Interviewer: The surface to be covered here belongs to a four-helix bundle copper-binding protein from Priestia, and the sequence shown may be one domain of it. The binder is a nanobody, and both chains are numbered sequentially.

Target: MTKQECLKALRQCLAACNTCYTECLKEKDINHMRECIKTDRQCAMIVSLTMKTIELEGSFVKETCELCAMVCDQCAKECEKHDPPHCKECAQACKVCAAACRELVA

Starting nanobody: QVQLVESGGGLVQAGGSLRLSCAASGFTIDDSIAGWYRQAPGKEREFVAAIGSGGRITYYADSVKGRFTISRDNAKNTVYLQMNSLKPEDTAVYYCAVSRLYDYDEGRGKYYWGQGTQVTVSS

Folding the sequences together gives this model.
Amino acid sequence: MTKQECLKALRQCLAACNTCYTECLKEKDINHMRECIKTDRQCAMIVSLTMKTIELEGSFVKETCELCAMVCDQCAKECEKHDPPHCKECAQACKVCAAACRELVA
Amino acid sequence: QVQLVESGGGLVQAGGSLRLSCAASGFTIDDSIAGWYRQAPGKEREFVAAIGSGGRITYYADSVKGRFTISRDNAKNTVYLQMNSLKPEDTAVYYCAVSRLYDYDEGRGKYYWGQGTQVTVSS
Repeated sequence: MTKQECLKALRQCLAACNTCYTECLKEKDINHMRECIKTDRQCAMIVSLTMKTIELEGSFVKETCELCAMVCDQCAKECEKHDPPHCKECAQACKVCAAACRELVA
Repeated sequence: QVQLVESGGGLVQAGGSLRLSCAASGFTIDDSIAGWYRQAPGKEREFVAAIGSGGRITYYADSVKGRFTISRDNAKNTVYLQMNSLKPEDTAVYYCAVSRLYDYDEGRGKYYWGQGTQVTVSS
């Protein structure tokens, strides 16, 4: 696993989480989407931190990637519960991102 | 016209193997994340496997780990699912899904599903 491959997966995941967040806010039954909205936001924050930590070659890359993988797993699990395309897209991207982060620091 | 077409399904005895293909047309899959899902009669559609755009990163549902392998051939614009050691509980319609989560030139992501291909595993 190269840093650039992992960063690509992180960028795709960030875009998917932000898109899912935004599109979930447009759903007629927004109450049904509350947990998805929250996890999208949390996931986006941690993914962004992880990208920056890897690019800086900073301390705690291993710990940050492990946290990111856990948060992405949680986001994927929540988004998979929902039928809208943006939720399925986000779940798929988060699964790949979690795998990428684990492989980078394995 | 954007289209995903699954193929390779059929009837197979338990312990057997099948290889599913998902051919994309109307767009290239080079930057897409792809996955396979399945739906058994009377059940909800469930995740099977996902593969990153570079083809190295894979993720599997626990029920298929070690038996199924997702792969892709970007030159052929195709995603594959190799299914080994098949069990009756693997019987389902299998769907390919491809997502372009962000396209800077168009400013939005796109998500596509195929029509599905039937896999039946007899005891």

What does that surface look like?

Designer: It is mostly the sides of helices, mixing charge with small greasy patches. Lys8, Arg11 and Lys88 are positive, Glu5 and Glu89 are negative, Gln12 and Gln92 are polar, and Ala15, Val96, Ala99 and Ala100 offer low, nonpolar ground. In the starting nanobody, Asp31 pairs with target Lys8, Arg56 pairs with target Glu5, Ile57 covers the Val96 to Ala100 patch, and the CDR3 loop reaches Glu89. Both the structures and the binding effects are computed estimates, and only experiments could confirm them.

Interviewer: Take the first mutant, with two CDR3 substitutions: arginine in place of Ser99 and isoleucine in place of Tyr111. How does it do?

Designer: It scores far below the starting design, which remains the incumbent. Ser99 had touched target Glu89 and hydrogen-bonded to Gln92, while Tyr111 lay over Pro85, Lys88 and Glu89. With both changed, the model no longer places the nanobody reliably, so there are no new contacts to compare. Perhaps the long, charged arginine is too bulky for serine's place, but the pair can't be separated.

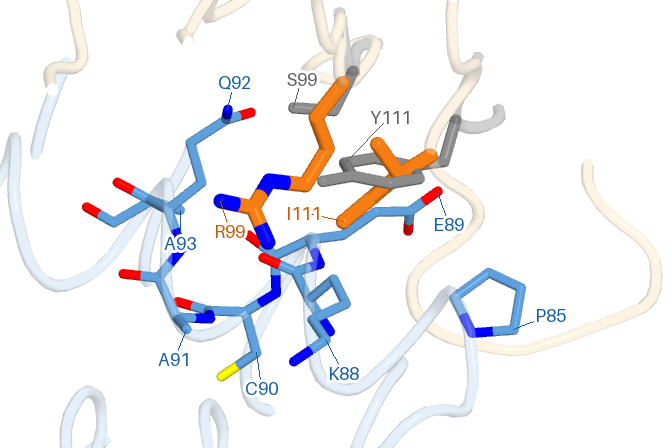
Arginine in place of Ser99 and isoleucine in place of Tyr111, laid onto the earlier pose, with the old side chains gray, the new ones orange and target residues including Lys88, Glu89 and Gln92 blue. Dashes in these pictures mark polar contacts in a single prediction; only those that persist from model to model count as bonds in the text.

Interviewer: Next, glutamate in place of Asp30 in CDR1, together with serine in place of Gly109 in CDR3?

Designer: Predicted affinity is higher, and this mutant becomes the incumbent. The direct changes are small: Asp30 had no lasting contact and Glu30 only grazes target Lys8, while residue 109 brushes Glu89 before and after. Elsewhere, the binder's Ser99 gains a hydrogen bond to Glu89. These contacts don't really account for the gain, nor do they say which substitution matters.

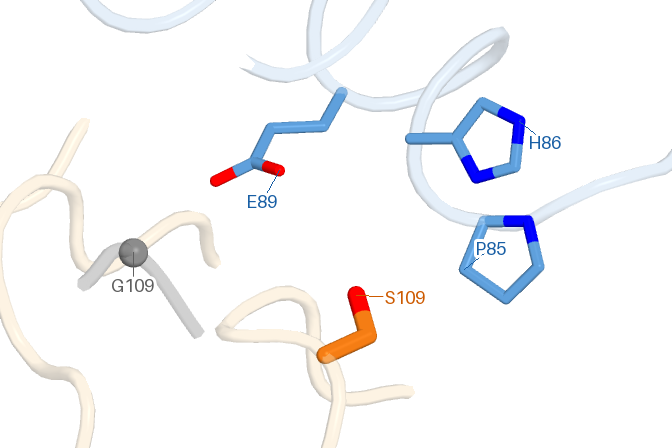
Serine in place of Gly109, with the old binder laid onto the new pose, near target Pro85, His86 and Glu89.

Interviewer: Now a single substitution at the CDR3 position we met earlier: methionine in place of Tyr111.

Designer: This one is predicted to improve binding, and it is carried forward. Tyr111 had covered Pro85, Lys88 and Glu89 and hydrogen-bonded to Gln92. Met111 gives up Pro85 and that bond, but rests on Lys88, Glu89 and Gln92. Around it, the binder's Tyr37 picks up a hydrogen bond to Gln92 and Lys110 a backbone one to Glu89, though Leu101 loses contact with Ala16 and Glu89. A likely reason is that methionine's flexible, nonpolar chain settles well along the neighboring helix side chains.

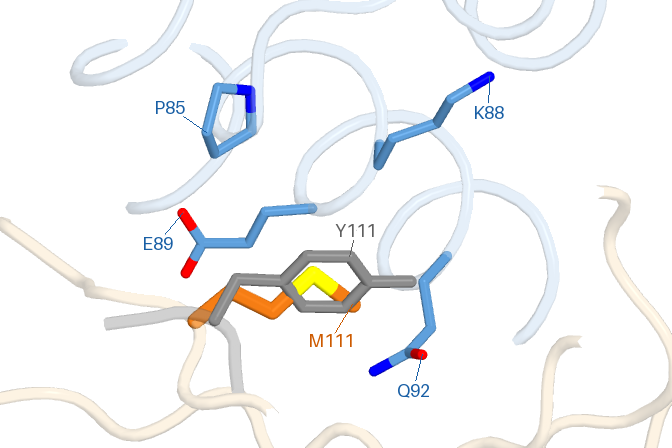
Methionine in place of Tyr111, beside target Pro85, Lys88, Glu89 and Gln92.

Interviewer: Moving to CDR2: methionine in place of Ile57 and phenylalanine in place of Tyr59?

Designer: Predicted affinity drops by a large margin, so the incumbent stays. Ile57 had sat among Met1, Val96, Ala99, Ala100 and Glu103 of the target, with Tyr59 against Lys95. The mutant has no dependable placement on the target. Both replacements are still nonpolar, so greasiness alone may not be enough here; shape may count too. The test doesn't tell us which change does the harm.

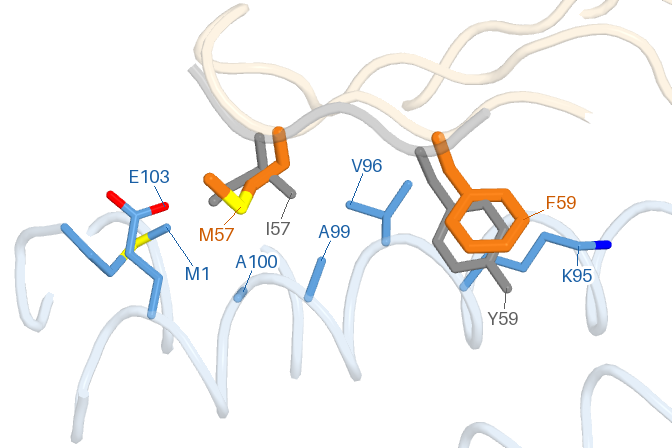
Methionine in place of Ile57 and phenylalanine in place of Tyr59, near target Met1, Lys95, Val96, Ala99, Ala100 and Glu103.

Interviewer: Back in CDR3, what about isoleucine in place of Leu101 with tyrosine in place of Gly107?

Designer: The mutant scores above the incumbent and replaces it. Leu101 had leaned on target Arg11 alone; Ile101 reaches Arg11, Gln12 and Ala15. Gly107 had only skimmed Ala15, Asn18 and Thr19, whereas Tyr107 lies against Leu14 and Ala15. The binder's Ser109 also meets Ala15, at the cost of a backbone hydrogen bond from Ile33 to Gln92. The extra nonpolar contact probably helps, though the two substitutions share the credit.

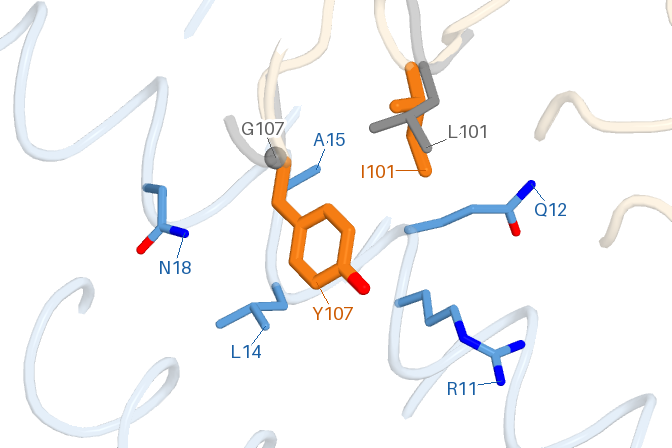
Isoleucine in place of Leu101 and tyrosine in place of Gly107, near target Arg11, Gln12, Leu14, Ala15 and Asn18.

Interviewer: Suppose Ile57 in CDR2 gives way to phenylalanine, and Met111 in CDR3 to asparagine.

Designer: That pair is predicted to impair binding severely, and it is dropped. Phe57 keeps Ala99, Ala100 and Glu103 but trades Met1 and Val96 for Thr2, Glu5 and Cys6. Asn111 hydrogen-bonds to Glu89 yet loses Lys88 and Gln92, and the backbone bond from Lys110 to Glu89 disappears. Phenylalanine may be too large for isoleucine's place, but asparagine also removes nonpolar contact, so the blame stays shared.

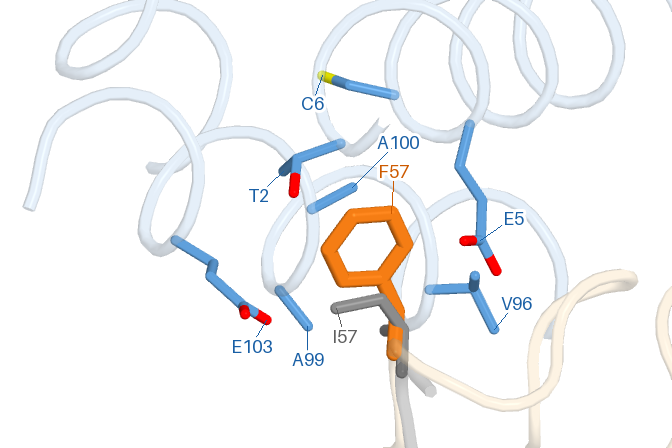
Phenylalanine in place of Ile57, near target Thr2, Glu5, Cys6, Val96, Ala99, Ala100 and Glu103.

Interviewer: And isoleucine in place of Asp31 in CDR1, alongside leucine in place of Gly52 in CDR2?

Designer: There is hardly any change in predicted affinity, so the incumbent stays. Asp31 had formed a salt bridge with target Lys8. Ile31 can't, though its backbone still hydrogen-bonds to Gln12. Meanwhile Leu52 settles on Ala9 and Val96, where Gly52 had only grazed Val96. The new nonpolar contact may offset the lost charge pair, but neither effect is tested alone.

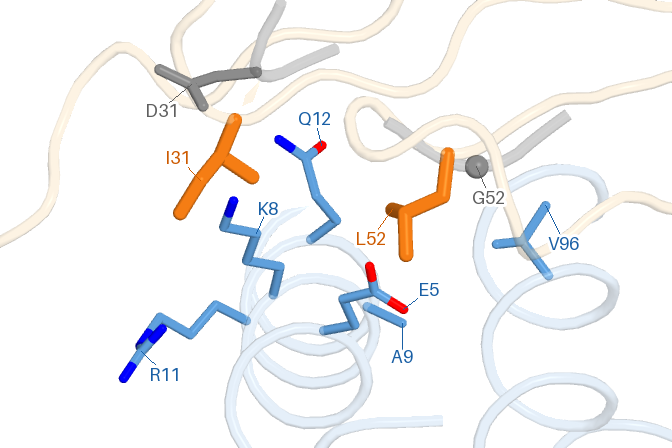
Isoleucine in place of Asp31 and leucine in place of Gly52, near target Glu5, Lys8, Ala9, Gln12 and Val96.

Interviewer: What follows from tyrosine in place of Ala34 in CDR1 and serine in place of Gly54 in CDR2?

Designer: A higher predicted affinity, and a new incumbent. Residue 34 only skims target Gln92, as alanine or as tyrosine. Gly54 had no steady partner, while Ser54 rests against Glu5. Asp31 switches its salt bridge from Lys8 to Arg11, Ile33 regains its backbone hydrogen bond to Gln92, and Tyr37 touches Lys88. The small polar serine may suit the spot beside Glu5, but the pair is untested separately.

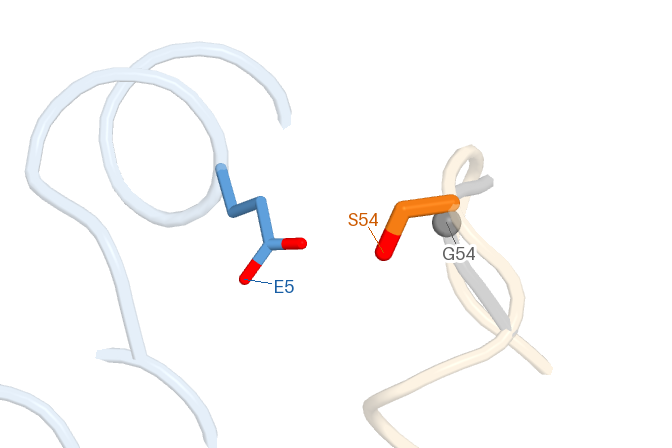
Serine in place of Gly54, beside target Glu5.

Interviewer: Here the substitutions are aspartate in place of Ser53 in CDR2 and alanine in place of Arg108 in CDR3.

Designer: Binding is predicted to be far weaker, and the incumbent holds. Asp53 does gain a salt bridge with target Lys8, which Ser53 had only skimmed. Arg108, however, had lain against Asn18 and hydrogen-bonded to its backbone, while Ala108 merely grazes Ala15 and Thr19. A backbone bond from Glu106 to Asn18 goes too, as do contacts from Tyr37 and Trp113 to Lys88. Losing the long arginine probably costs more than the new charge pair returns, but that is inferred from a combined change.

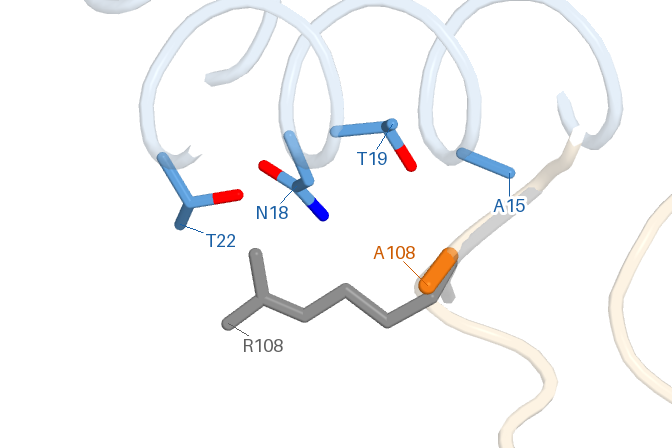
Alanine in place of Arg108, near target Ala15, Asn18, Thr19 and Thr22.

Interviewer: Then two more in CDR3: valine in place of Ser99 and aspartate in place of Tyr104.

Designer: It falls far below the incumbent and is set aside. Ser99 had touched Glu89 and hydrogen-bonded to it and to Gln12; Tyr104 had no lasting target contact. The mutant's position on the target can't be trusted, so the contacts don't explain the fall or point to either substitution.

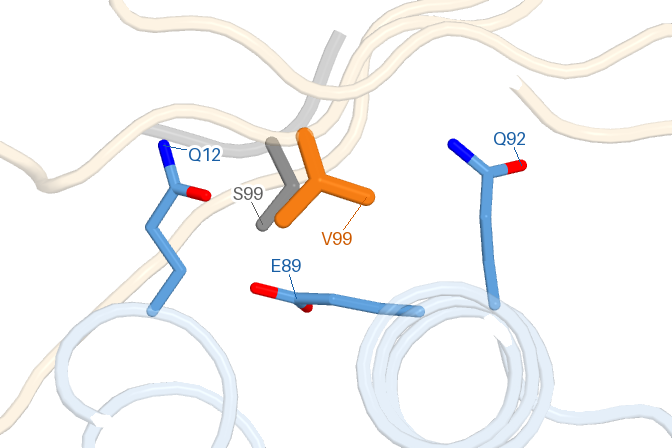
Valine in place of Ser99, near target Gln12, Glu89 and Gln92.

Interviewer: What if valine in place of Ser99 comes instead with glycine in place of Tyr34 in CDR1 and aspartate in place of Tyr102 in CDR3?

Designer: This time predicted affinity increases, and all three substitutions are carried forward. Val99 gives up serine's hydrogen bonds but rests on both Glu89 and Gln92. Gly34 makes a backbone hydrogen bond to Gln92, which Tyr34 had only brushed, and Ala97 adds another. Residue 102 has no steady contact either way. Asp31 returns from Arg11 to Lys8, and Ser54 leaves Glu5. Glycine's small size may let the backbone come close to Gln92. Valine, then, is acceptable at 99 in this setting, though its own share is unknown.

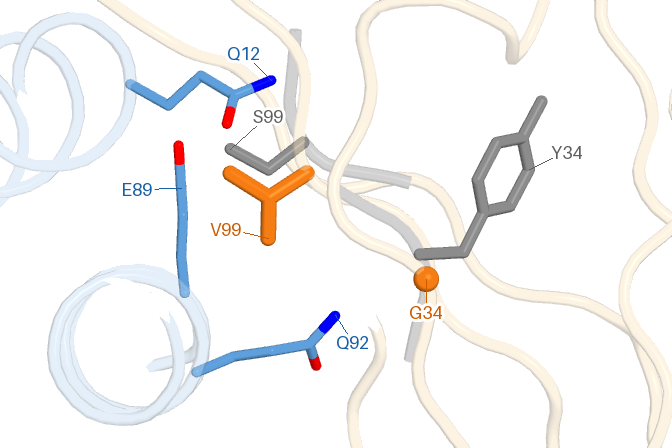
Valine in place of Ser99 and glycine in place of Tyr34, near target Gln12, Glu89 and Gln92.

Interviewer: Now serine twice: in place of Ile57 in CDR2 and in place of Val99 in CDR3.

Designer: The mutant scores below the incumbent, which stays. Ser57 keeps only Ala100 of the five target residues Ile57 had covered. Ser99 still touches Glu89 and hydrogen-bonds to Gln92, but the backbone bonds from Gly34 and Ala97 to Gln92 are gone. Small, polar serine probably fills the nonpolar patch under residue 57 poorly, although the change at 99 may contribute.

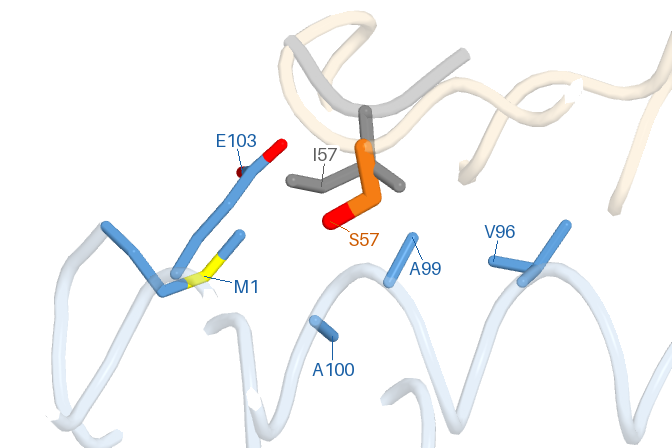
Serine in place of Ile57, near target Met1, Val96, Ala99, Ala100 and Glu103.

Interviewer: How about alanine in place of Tyr59 in CDR2, with glycine in place of Ser109 in CDR3?

Designer: Predicted affinity is lower, so neither is kept. Ala59 still touches target Lys95, as Tyr59 did. Gly109 retains a backbone hydrogen bond to Thr19 and gains one with Ala15's backbone, but loses serine's hydrogen bond to Glu89. Glycine has no side chain to replace that bond, a plausible cause that the pairing leaves unproven.

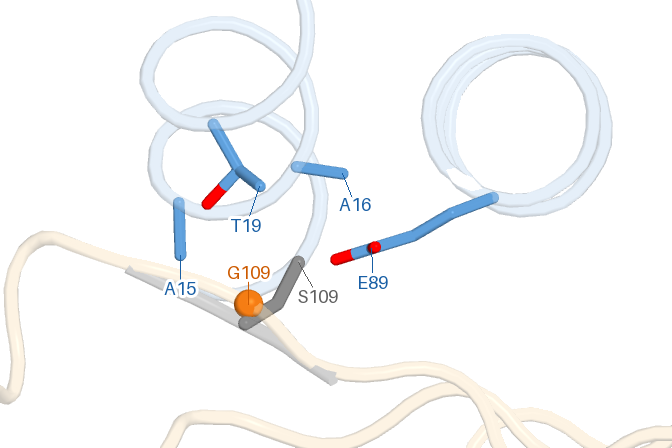
Glycine in place of Ser109, near target Ala15, Ala16, Thr19 and Glu89.

Interviewer: Tryptophan in place of Ile101 and aspartate in place of Lys110, both in CDR3?

Designer: A steep predicted loss; the incumbent remains. Trp101 swaps target Arg11 for Ala15 while keeping Gln12. Lys110 had made a backbone hydrogen bond to Glu89, which Asp110 only grazes. Ser53 and Arg56 gain contacts with Lys8 and Glu5, without rescuing the score. Placing a negative aspartate near negative Glu89 is probably unfavorable, but tryptophan's bulk could matter as well.

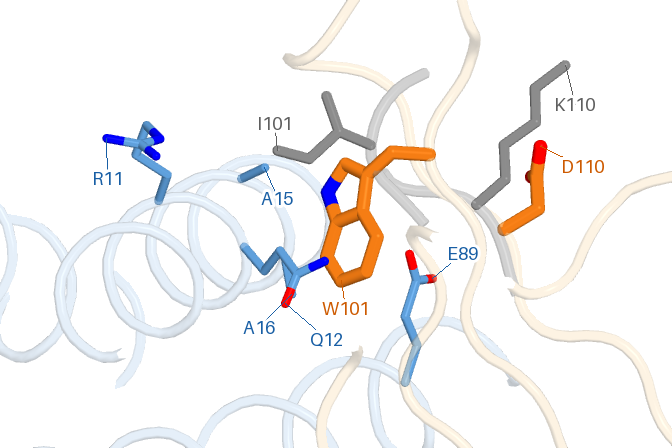
Tryptophan in place of Ile101 and aspartate in place of Lys110, near target Arg11, Gln12, Ala15, Ala16 and Glu89.

Interviewer: A single CDR2 substitution now: proline in place of Tyr59.

Designer: It scores level with the incumbent, which is kept. Tyr59 rests on target Lys95; Pro59 does too, and adds Val96. Met111 also touches Gln92. This edge position seems to need little more than some contact with Lys95, so the aromatic ring looks dispensable.

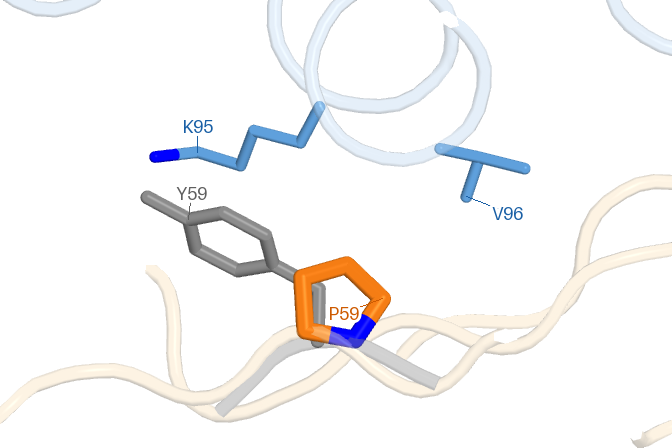
Proline in place of Tyr59, beside target Lys95 and Val96.

Interviewer: Consider asparagine in place of Gly35 in CDR1, plus leucine in place of Val99 in CDR3.

Designer: Binding is predicted to weaken, and the incumbent stands. Asn35 hydrogen-bonds to Gln92, which Gly35 had only skimmed, but the backbone bonds from Ile33 and Gly34 to that same residue vanish. Leu99 keeps Glu89 and loses Gln92. The bulkier side chains may disturb the close fit around Gln92, though this pair doesn't show which one does so.

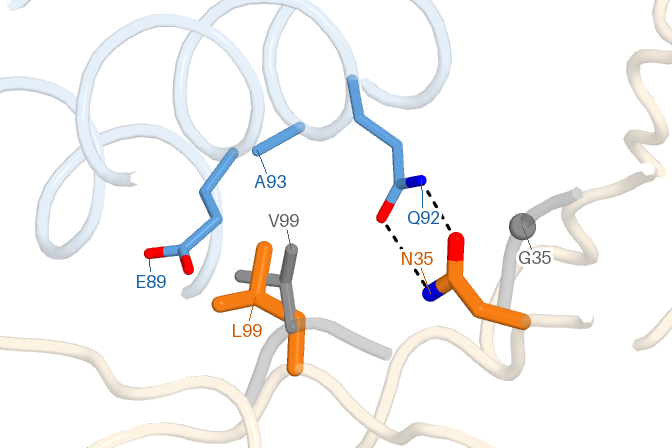
Leucine in place of Val99 and asparagine in place of Gly35, near target Glu89, Gln92 and Ala93.

Interviewer: And glutamate in place of Ile57, on its own?

Designer: Predicted affinity falls sharply, and the incumbent is unchanged. Ile57 had covered Met1, Val96, Ala99, Ala100 and Glu103. In the mutant the nanobody sits differently, with Glu57 near target Glu35, another negative charge. A charged side chain is probably a poor match for the nonpolar patch that isoleucine covers, and here no second substitution clouds the result.

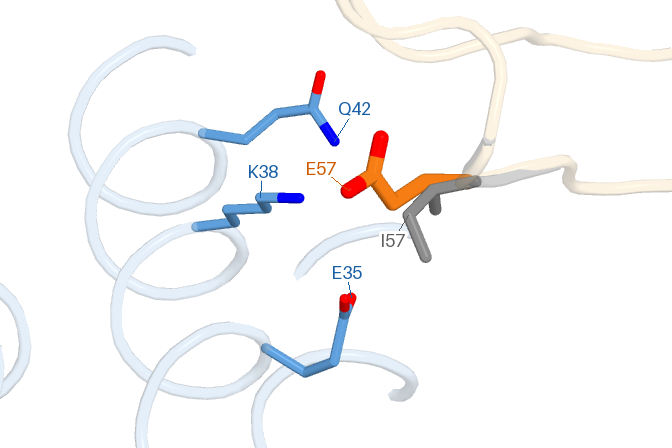
Glutamate in place of Ile57, with the old binder laid onto the new pose, near target Glu35, Lys38 and Gln42.

Interviewer: Still in CDR2, proline in place of Ile51?

Designer: It is predicted to impair binding badly, and it isn't adopted. Ile51 only brushes target Val96, so little direct contact is at stake, yet the mutant has no trustworthy placement. Proline restricts the backbone, so the damage may lie in the loop's own shape.

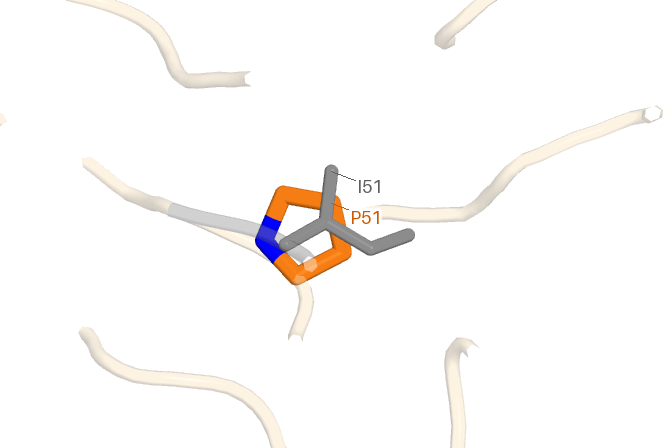
Proline in place of Ile51, with no target residue close enough to be drawn.

Interviewer: What does asparagine in place of Gly35 do by itself?

Designer: It scores far below the incumbent, which is retained. Asn35 only skims Gln92, just as Gly35 does, but the backbone hydrogen bonds from Ile33 and Gly34 to Gln92 are lost, and Phe47 moves from Lys95 to Gln92. Probably the larger side chain crowds a spot that suits glycine. The substitution is harmful alone, so the earlier pair's loss needn't be leucine's doing.

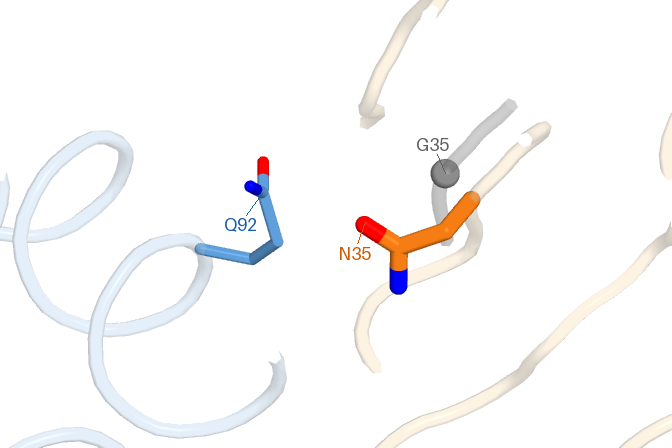
Asparagine in place of Gly35, beside target Gln92.

Interviewer: Which design leads, then?

Designer: The mutant that brought in Gly34, Val99 and Asp102 together, on top of the earlier gains. Its predicted affinity is far higher than the starting design's.

Final nanobody: QVQLVESGGGLVQAGGSLRLSCAASGFTIEDSIGGWYRQAPGKEREFVAAIGSSGRITYYADSVKGRFTISRDNAKNTVYLQMNSLKPEDTAVYYCAVVRIDDYDEYRSKMYWGQGTQVTVSS

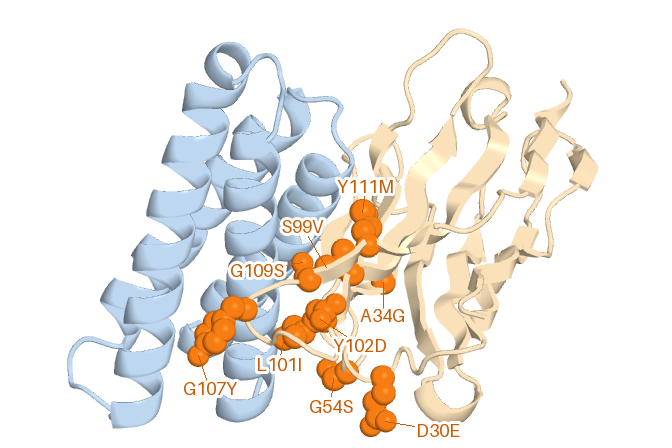
The whole final complex, with the target pale blue, the binder pale orange and the side chains that differ from the start shown as orange spheres.

Interviewer: What does this target want from a binder?

Designer: The predictions favor isoleucine at 57, over Met1, Val96, Ala99, Ala100 and Glu103. Glutamate fails there alone, and methionine, phenylalanine and serine all lose in pairs. Near Gln92, they favor glycine at 35 and a backbone free to hydrogen-bond; glycine at 34 fits that picture, though it arrived with other changes.

In CDR3, methionine at 111 is a gain on its own, lying along Lys88 and Glu89. Valine at 99, isoleucine at 101, tyrosine at 107 and serine at 109 belong to winning combinations, so their separate worth is uncertain. Arg108, near Thr19, Thr22 and Glu23, looks worth keeping, on paired evidence.

Among the charges, Arg56 faces Glu5 and is never varied. Asp31 pairs with Lys8, but a mutant without that bridge holds level when Leu52 is added. Position 59 is forgiving: proline does as well as tyrosine against Lys95.

What to avoid is a charge at 57, proline at 51 and bulk at 35. More tentatively, add arginine at 99 and a negative charge at 110, close to Glu89.